# Antibody Fv variants against the PE-PGRS virulence associated protein

Target, the PE-PGRS virulence associated protein: MELGMIIPNVMLGGIPIVIHGGAPQCQYQAVDGGVERLRLSGGAAVQMTHWRKTAITISGSGWIGTGMLGLDFDSPLELRCNASLGVSGRTAADRVFTIPGEVRPDAGPWGLALVGREWVRTDVSSAGQVITVSEIPGAQLYRVEWWPLFHVFASIPPEALDSSNNSRTWQIVAEEI

Starting Fv, with heavy (H:) and light (L:) chains each numbered sequentially: VH: QVQLQESGPGLVKPSETLSLTCTVSGFSVGDYDWHWVRQAPGKGLEWLGVIAIEARTDYNTPFTSRLTISVDTSKNQFSLKLSSVTAADTAVYYCARSFNLVLDHWGQGTLVTVSS VL: EIVLTQSPDFQSVTPKEKVTITCRASQSDLHHLHWYQQKPDQSPKLLIKHVTKLESGIPSRFSGSGSGTDFTLTINSLEAEDAATYYCQQGDKYPWTFGQGTKLEIK

The predicted pose of the binder on its target:
Amino acid sequence: MELGMIIPNVMLGGIPIVIHGGAPQCQYQAVDGGVERLRLSGGAAVQMTHWRKTAITISGSGWIGTGMLGLDFDSPLELRCNASLGVSGRTAADRVFTIPGEVRPDAGPWGLALVGREWVRTDVSSAGQVITVSEIPGAQLYRVEWWPLFHVFASIPPEALDSSNNSRTWQIVAEEI
Amino acid sequence: QVQLQESGPGLVKPSETLSLTCTVSGFSVGDYDWHWVRQAPGKGLEWLGVIAIEARTDYNTPFTSRLTISVDTSKNQFSLKLSSVTAADTAVYYCARSFNLVLDHWGQGTLVTVSS
Amino acid sequence: EIVLTQSPDFQSVTPKEKVTITCRASQSDLHHLHWYQQKPDQSPKLLIKHVTKLESGIPSRFSGSGSGTDFTLTINSLEAEDAATYYCQQGDKYPWTFGQGTKLEIK
């Protein structure tokens, strides 16, 4: 399913990551260690959630230019991603969603409505992290998608900073603080 | 040399719309996030809102119904409109740029007085 | 919304002394906590970004520290030109917020 959307640049610390031949790809995974599960004396389970954080891998190839040399990787950095996250409702009545996390400030969330067998883009209205998807006649389900914003510490591999790198692949690893 | 310069009327009548423009030189307005901050006489700084690269805005809670921030990339400017003003809106208004979530460049400020 | 509370509101200080200004946040684990200096009739000027990082062109007598909810701006040998109002500000979550300010005067 193609929705005709313009995908924004990945931005780290306010600097776009621009590579020859395309855009880098973001992937997200949970960081271990913030959740514990315990068994009580009666065998009941209790889950203790201390924190939930995301690790982000940004994959690409070739040199990413000199702009990244000026970043202070010992400081927290803003990371604006280009891979969507989403939440779905269960019925046509579910049009109000709360986004868990932050939306990048330069590309708003969008709504989708399932009409027949196709997802149709529709408007949203926002009140903070609460998003209401505009009703579409005949919609069976609604969904909100967004590009996330993270606050991270990151490292850039030497291959990405190598000005002679034409095509070797690399990964930037970022962890939510 | 990067410069931000606020411009607009210094006097606005109650119930009317306060309108300010920030002219940016040295940067493209399309490349950064832009903020308005104000300061009532003798008071602290109050963040009003932001416009991001794709014209997405976020406004401080008391202003969500009255504030509009917009961008004009052809003029390298961004603007503030605050409707239904009262004497409580009398302040020095600053425009500012953010980069990596910090306000690193500020305009010189312009006083707007709301008075009959 | 994240409330920032500065202490003290006002301080009269002698040149060459060490000055400490604190900023307490209503939420923990801020990472985009910044300090600004504002002299009379001037716009704010960035001093310290991201808790500890000195902005280019700012004298080394200024430093920042802190973690969790407690953050500190230190002026290590006060000079007469440092008479100003100082604000902390958080850029972690919209709406962005400022502390109420700390005014320093030279005795």

All structures and binding changes described here were predicted by computation, not observed in experiments.

1. Predicted affinity for the target following L:H50N + L:K53A, with the starting design as the running best, decreased sharply. In CDR-L2, L:His50 had rested against target Ser75 and Pro76, while L:Lys53 had formed a salt bridge with target Asp72. The variant could not be placed reliably on the target. Alanine removed the positive charge and asparagine offered less packing surface than a ring, so either change could have been responsible.

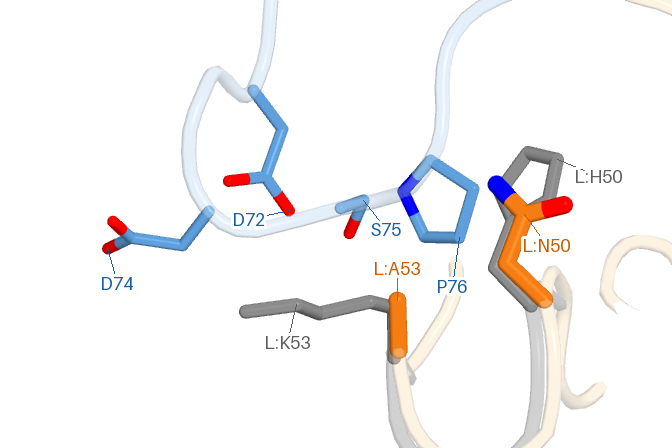
L:H50N + L:K53A beside target Asp72, Ser75 and Pro76, with old side chains gray, new ones orange and target residues blue. These views use one predicted model apiece and draw its polar contacts as dashes; the text goes by what most predictions agree on, which may be fewer bonds.

2. Introducing L:H31W + L:H50I brought a steep decline in predicted binding. L:His31 in CDR-L1 had touched target Pro76 and Ile177, sharing the proline with L:His50. No dependable binding geometry emerged. A bulky indole and a branched aliphatic chain may have fitted this loop poorly, although their effects were not separated.

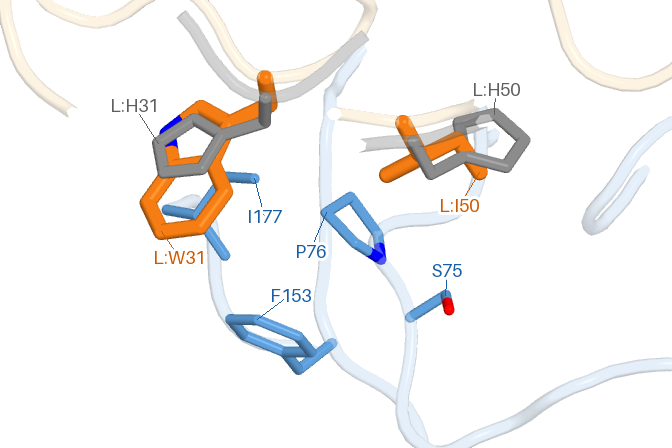
L:H31W + L:H50I with target Ser75, Pro76, Phe153 and Ile177.

3. Carrying H:N100Y, the modelled complex appeared far less stable than the running best. H:Asn100 in CDR-H3 had nestled against target Gly13 and Leu77 and hydrogen-bonded to the backbone of target Pro76 and Glu78. A short amide can both donate and accept hydrogen bonds close to a main chain. The variant's placement was uncertain, but tyrosine probably could not reproduce those bonds in the same space.

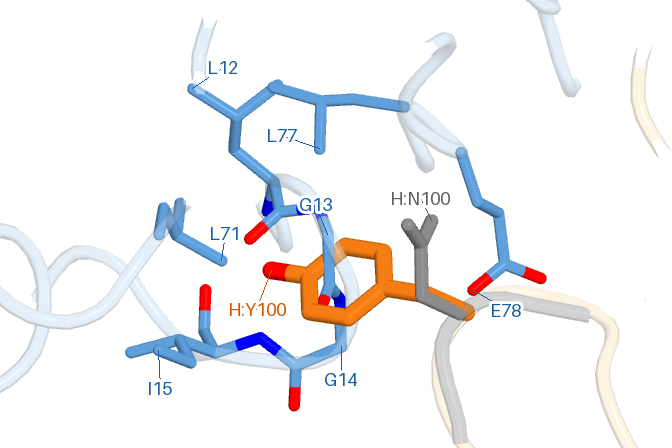
H:N100Y laid onto the earlier design's pose, near target Gly13, Leu77 and Glu78.

4. Assessed with H:E54R + H:N100H, the binder was predicted to underperform the running best by a wide margin. H:Glu54 in CDR-H2 had lain against target Asp106, where arginine would in principle offer a complementary charge. The accompanying change, however, replaced the backbone-binding amide with a ring. With no trustworthy model of the new contacts, the loss of H:Asn100 was the likelier cause, and the arginine could not be judged.

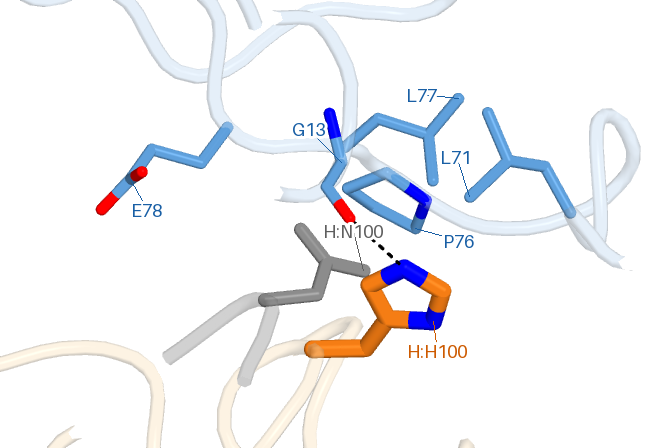
H:N100H among target Gly13, Pro76, Leu77 and Glu78.

5. For L:H32F, the computed verdict was a large gain. L:His32 in CDR-L1 had contacted target Pro76 and His151, with a hydrogen bond to the latter. Phenylalanine gave up that bond, kept both packing partners and also reached target Leu77, suggesting that nonpolar contact was worth more here than the polar link. Elsewhere, H:Leu101 gained contact with target His151, while packing was lost between H:Glu54 and target Asp106 and between H:Arg56 and target Pro105. This variant became the running best.

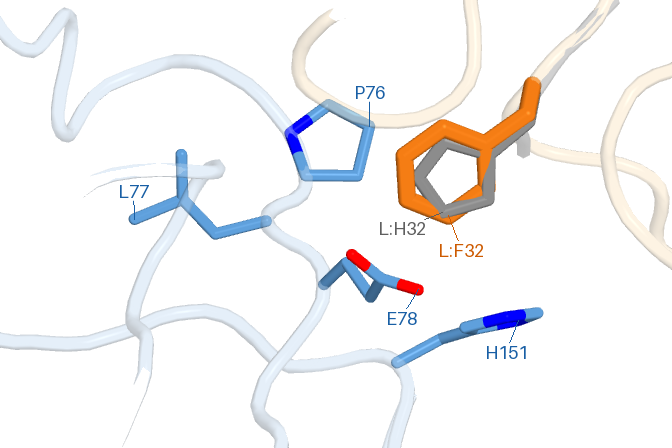
L:H32F with target Pro76, Leu77, Glu78 and His151.

6. Following H:I53Y + L:F32M, predicted affinity fell far below that of the running best. H:Ile53 in CDR-H2 had leaned on target Met11, and L:Phe32 had covered target Pro76, Leu77 and His151. The new contacts could not be established. Tyrosine may have been too large beside target Met11, or flexible methionine a poor substitute for the flat ring.

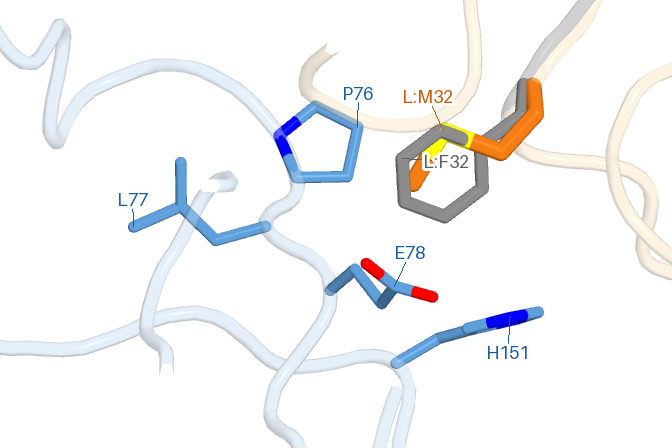
L:F32M laid onto the earlier design's pose, beside target Pro76, Leu77 and His151.

7. Introducing H:N100S produced a large decline in expected binding, and no convincing bound arrangement was found. Serine is small and polar, so excess bulk could not explain this result. Taken with the tyrosine variant, it suggested that the backbone of target Pro76 and Glu78 required the particular reach and hydrogen-bonding geometry of asparagine.

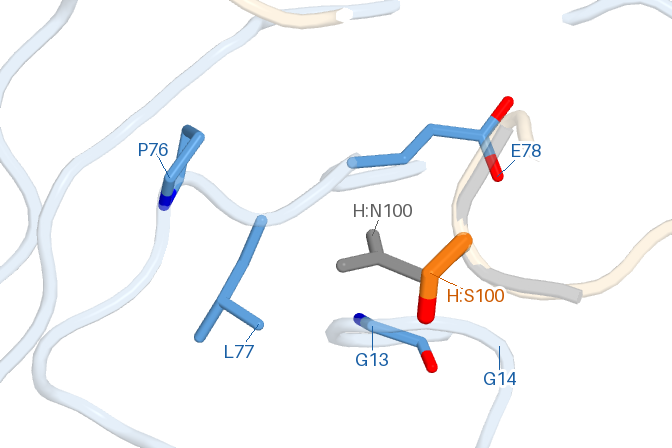
H:N100S laid onto the earlier design's pose, with target Gly13, Pro76, Leu77 and Glu78.

8. With H:D33L + H:L101G, the modelled complex looked much less stable than the running best. H:Asp33 in CDR-H1 had made a salt bridge with target Arg80, and H:Leu101 in CDR-H3 had lain against target Glu78 and His151. The variant's binding mode was unresolved. Leucine could not pair with a charge and glycine had no side chain to pack, so both holds on the target's strands were probably weakened.

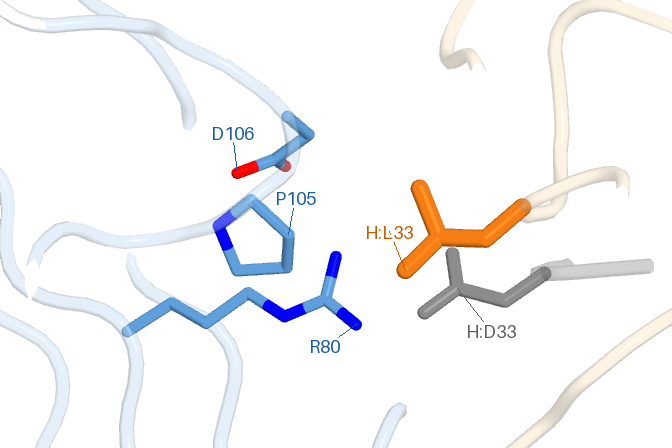
H:D33L near target Arg80, Pro105 and Asp106.

9. Assessed with H:E54Y + H:R56Y, the binder was predicted to outperform the running best. H:Glu54 had only grazed target Asp106, whereas H:Tyr54 settled against that residue and target Pro8 and hydrogen-bonded to the backbone of target Asn9. H:Tyr56 kept the arginine's packing along target Asp106, Ala107 and Gly108 but lost its bond to the Gly108 backbone. Nearby, H:Ile53 gained contact with target Asp106, and H:Ala52 lost contact with target Pro105. Replacing an acid beside an acid with a ring that made new contacts plausibly helped, though neither change was tested alone. Both were carried forward.

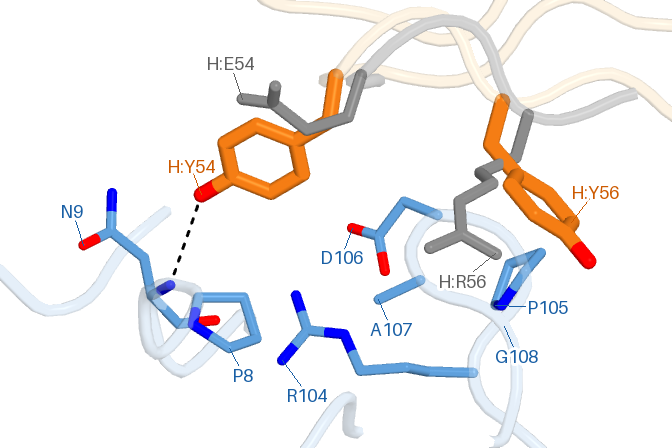
H:E54Y + H:R56Y with target Pro8, Asn9 and the loop from Arg104 to Gly108.

10. The computed verdict on H:A52F + H:Y56R was a gain. H:Ala52 in CDR-H2 had touched only target Asp106, and phenylalanine extended that contact to Pro105. The restored H:Arg56 recovered its hydrogen bond to the backbone of target Gly108, and L:Tyr94 in CDR-L3 also came against target Pro105. Aromatic rings pack well on proline, so the benefit could have come from that packing, the recovered bond or both. The pair entered the running best.

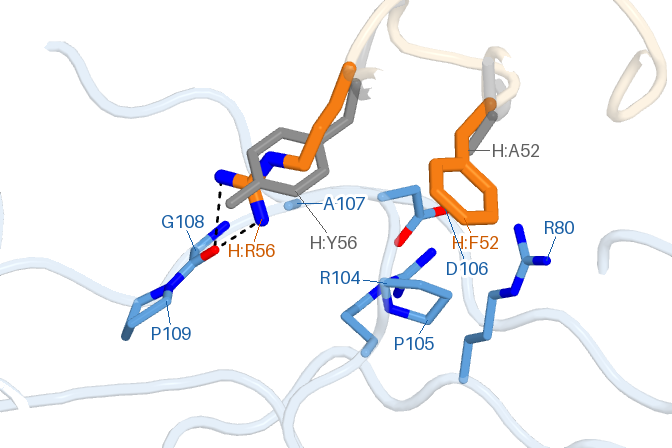
H:A52F + H:Y56R with target Arg80 and the loop from Arg104 to Pro109.

11. Predicted affinity following H:Y54V + H:N100Q decreased greatly relative to the running best. No reliable complex was obtained. Valine lacked the ring and hydroxyl that H:Tyr54 had presented to target Pro8, Asn9 and Asp106. Glutamine preserved the amide of H:Asn100 but set it one carbon farther out, possibly misaligning it with the target backbone. The share of each change remained unknown.

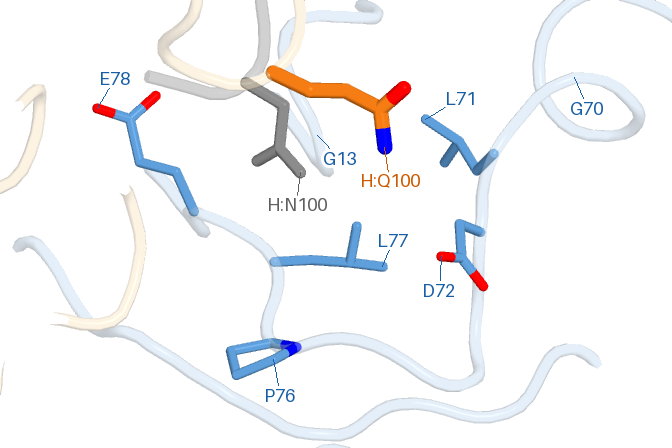
H:N100Q beside target Gly13, Leu71, Pro76, Leu77 and Glu78.

12. Introducing H:F99E + H:N100K led to a severe decline in modelled binding. H:Phe99 in CDR-H3 had covered target Gly14 and Ile15, next to the site held by H:Asn100. The variant had no well-defined position on the target. Placing charged groups against this largely nonpolar patch probably carried a desolvation cost, in addition to the loss of the asparagine's bonds.

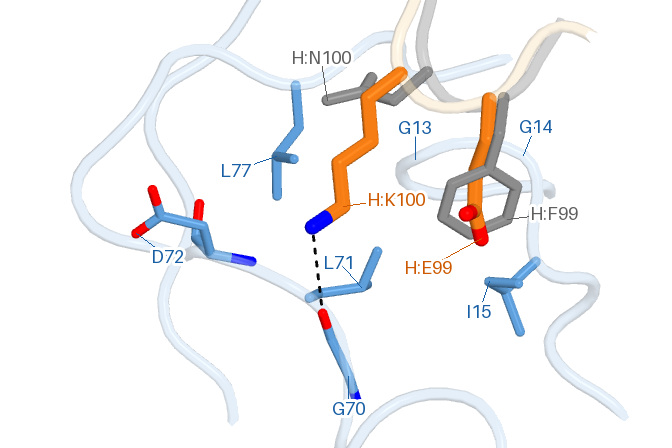
H:F99E + H:N100K with target Gly13, Gly14, Ile15 and Leu77.

13. Assessed with H:R56Q + L:K53H, the binder was predicted to perform about like the running best. H:Gln56 kept the bond to the backbone of target Gly108, added one to that of Pro105 and still lay along Asp106 and Ala107. L:His53 exchanged the salt bridge for hydrogen bonds to target Asp72 and Ser75, and also rested on the serine. Polar contacts may have stood in for charge, or opposing effects may have cancelled. Neither change was kept.

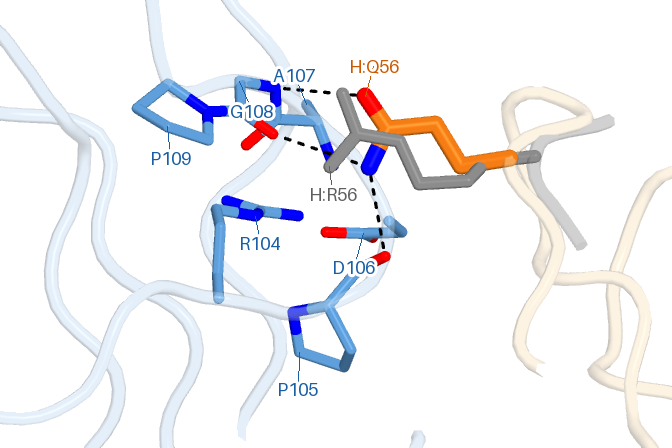
H:R56Q along the target loop from Arg104 to Pro109.

14. For H:F99L, the computed verdict was neutral. Leucine stayed against target Gly14 but lost the ring's contact with Ile15, which suggested that a smaller hydrophobic side chain sufficed. The running best retained H:Phe99.

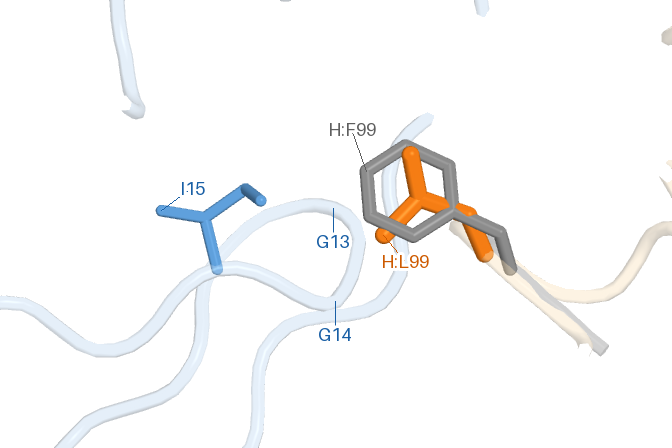
H:F99L with target Gly13, Gly14 and Ile15.

The best design overall came from trial 10. It carried H:A52F + H:E54Y + L:H32F and was predicted to bind far better than the start.

Its sequence: VH: QVQLQESGPGLVKPSETLSLTCTVSGFSVGDYDWHWVRQAPGKGLEWLGVIFIYARTDYNTPFTSRLTISVDTSKNQFSLKLSSVTAADTAVYYCARSFNLVLDHWGQGTLVTVSS VL: EIVLTQSPDFQSVTPKEKVTITCRASQSDLHFLHWYQQKPDQSPKLLIKHVTKLESGIPSRFSGSGSGTDFTLTINSLEAEDAATYYCQQGDKYPWTFGQGTKLEIK

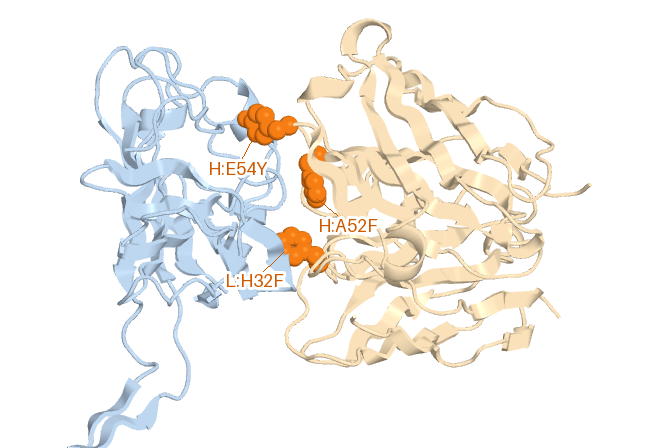
The whole final complex, with the target pale blue, the binder pale orange and the side chains that differ from the start as orange spheres.

The predictions favored a binder that combined precise backbone hydrogen bonds with aromatic packing. Around target Pro76, Leu77, Glu78 and His151, the clearest preferences were the short amide of H:Asn100 and the nonpolar ring of L:Phe32, each supported by a change made alone. Along target Pro105 to Gly108 and neighbouring Pro8 and Asn9, they favored aromatic H:Phe52 and H:Tyr54 together with a backbone hydrogen-bond donor such as H:Arg56, although that evidence came from paired changes. H:F99L and H:R56Q + L:K53H were tolerated without benefit.

The predictions argued against replacing H:Asn100, whether with something larger or smaller. Less specifically, they disfavored combinations that put charge beside target Gly13 to Ile15, disturbed the rings around target Pro76, or stripped packing while leaving target Arg80 or Asp72 without the polar partner supplied by H:Asp33 or L:Lys53.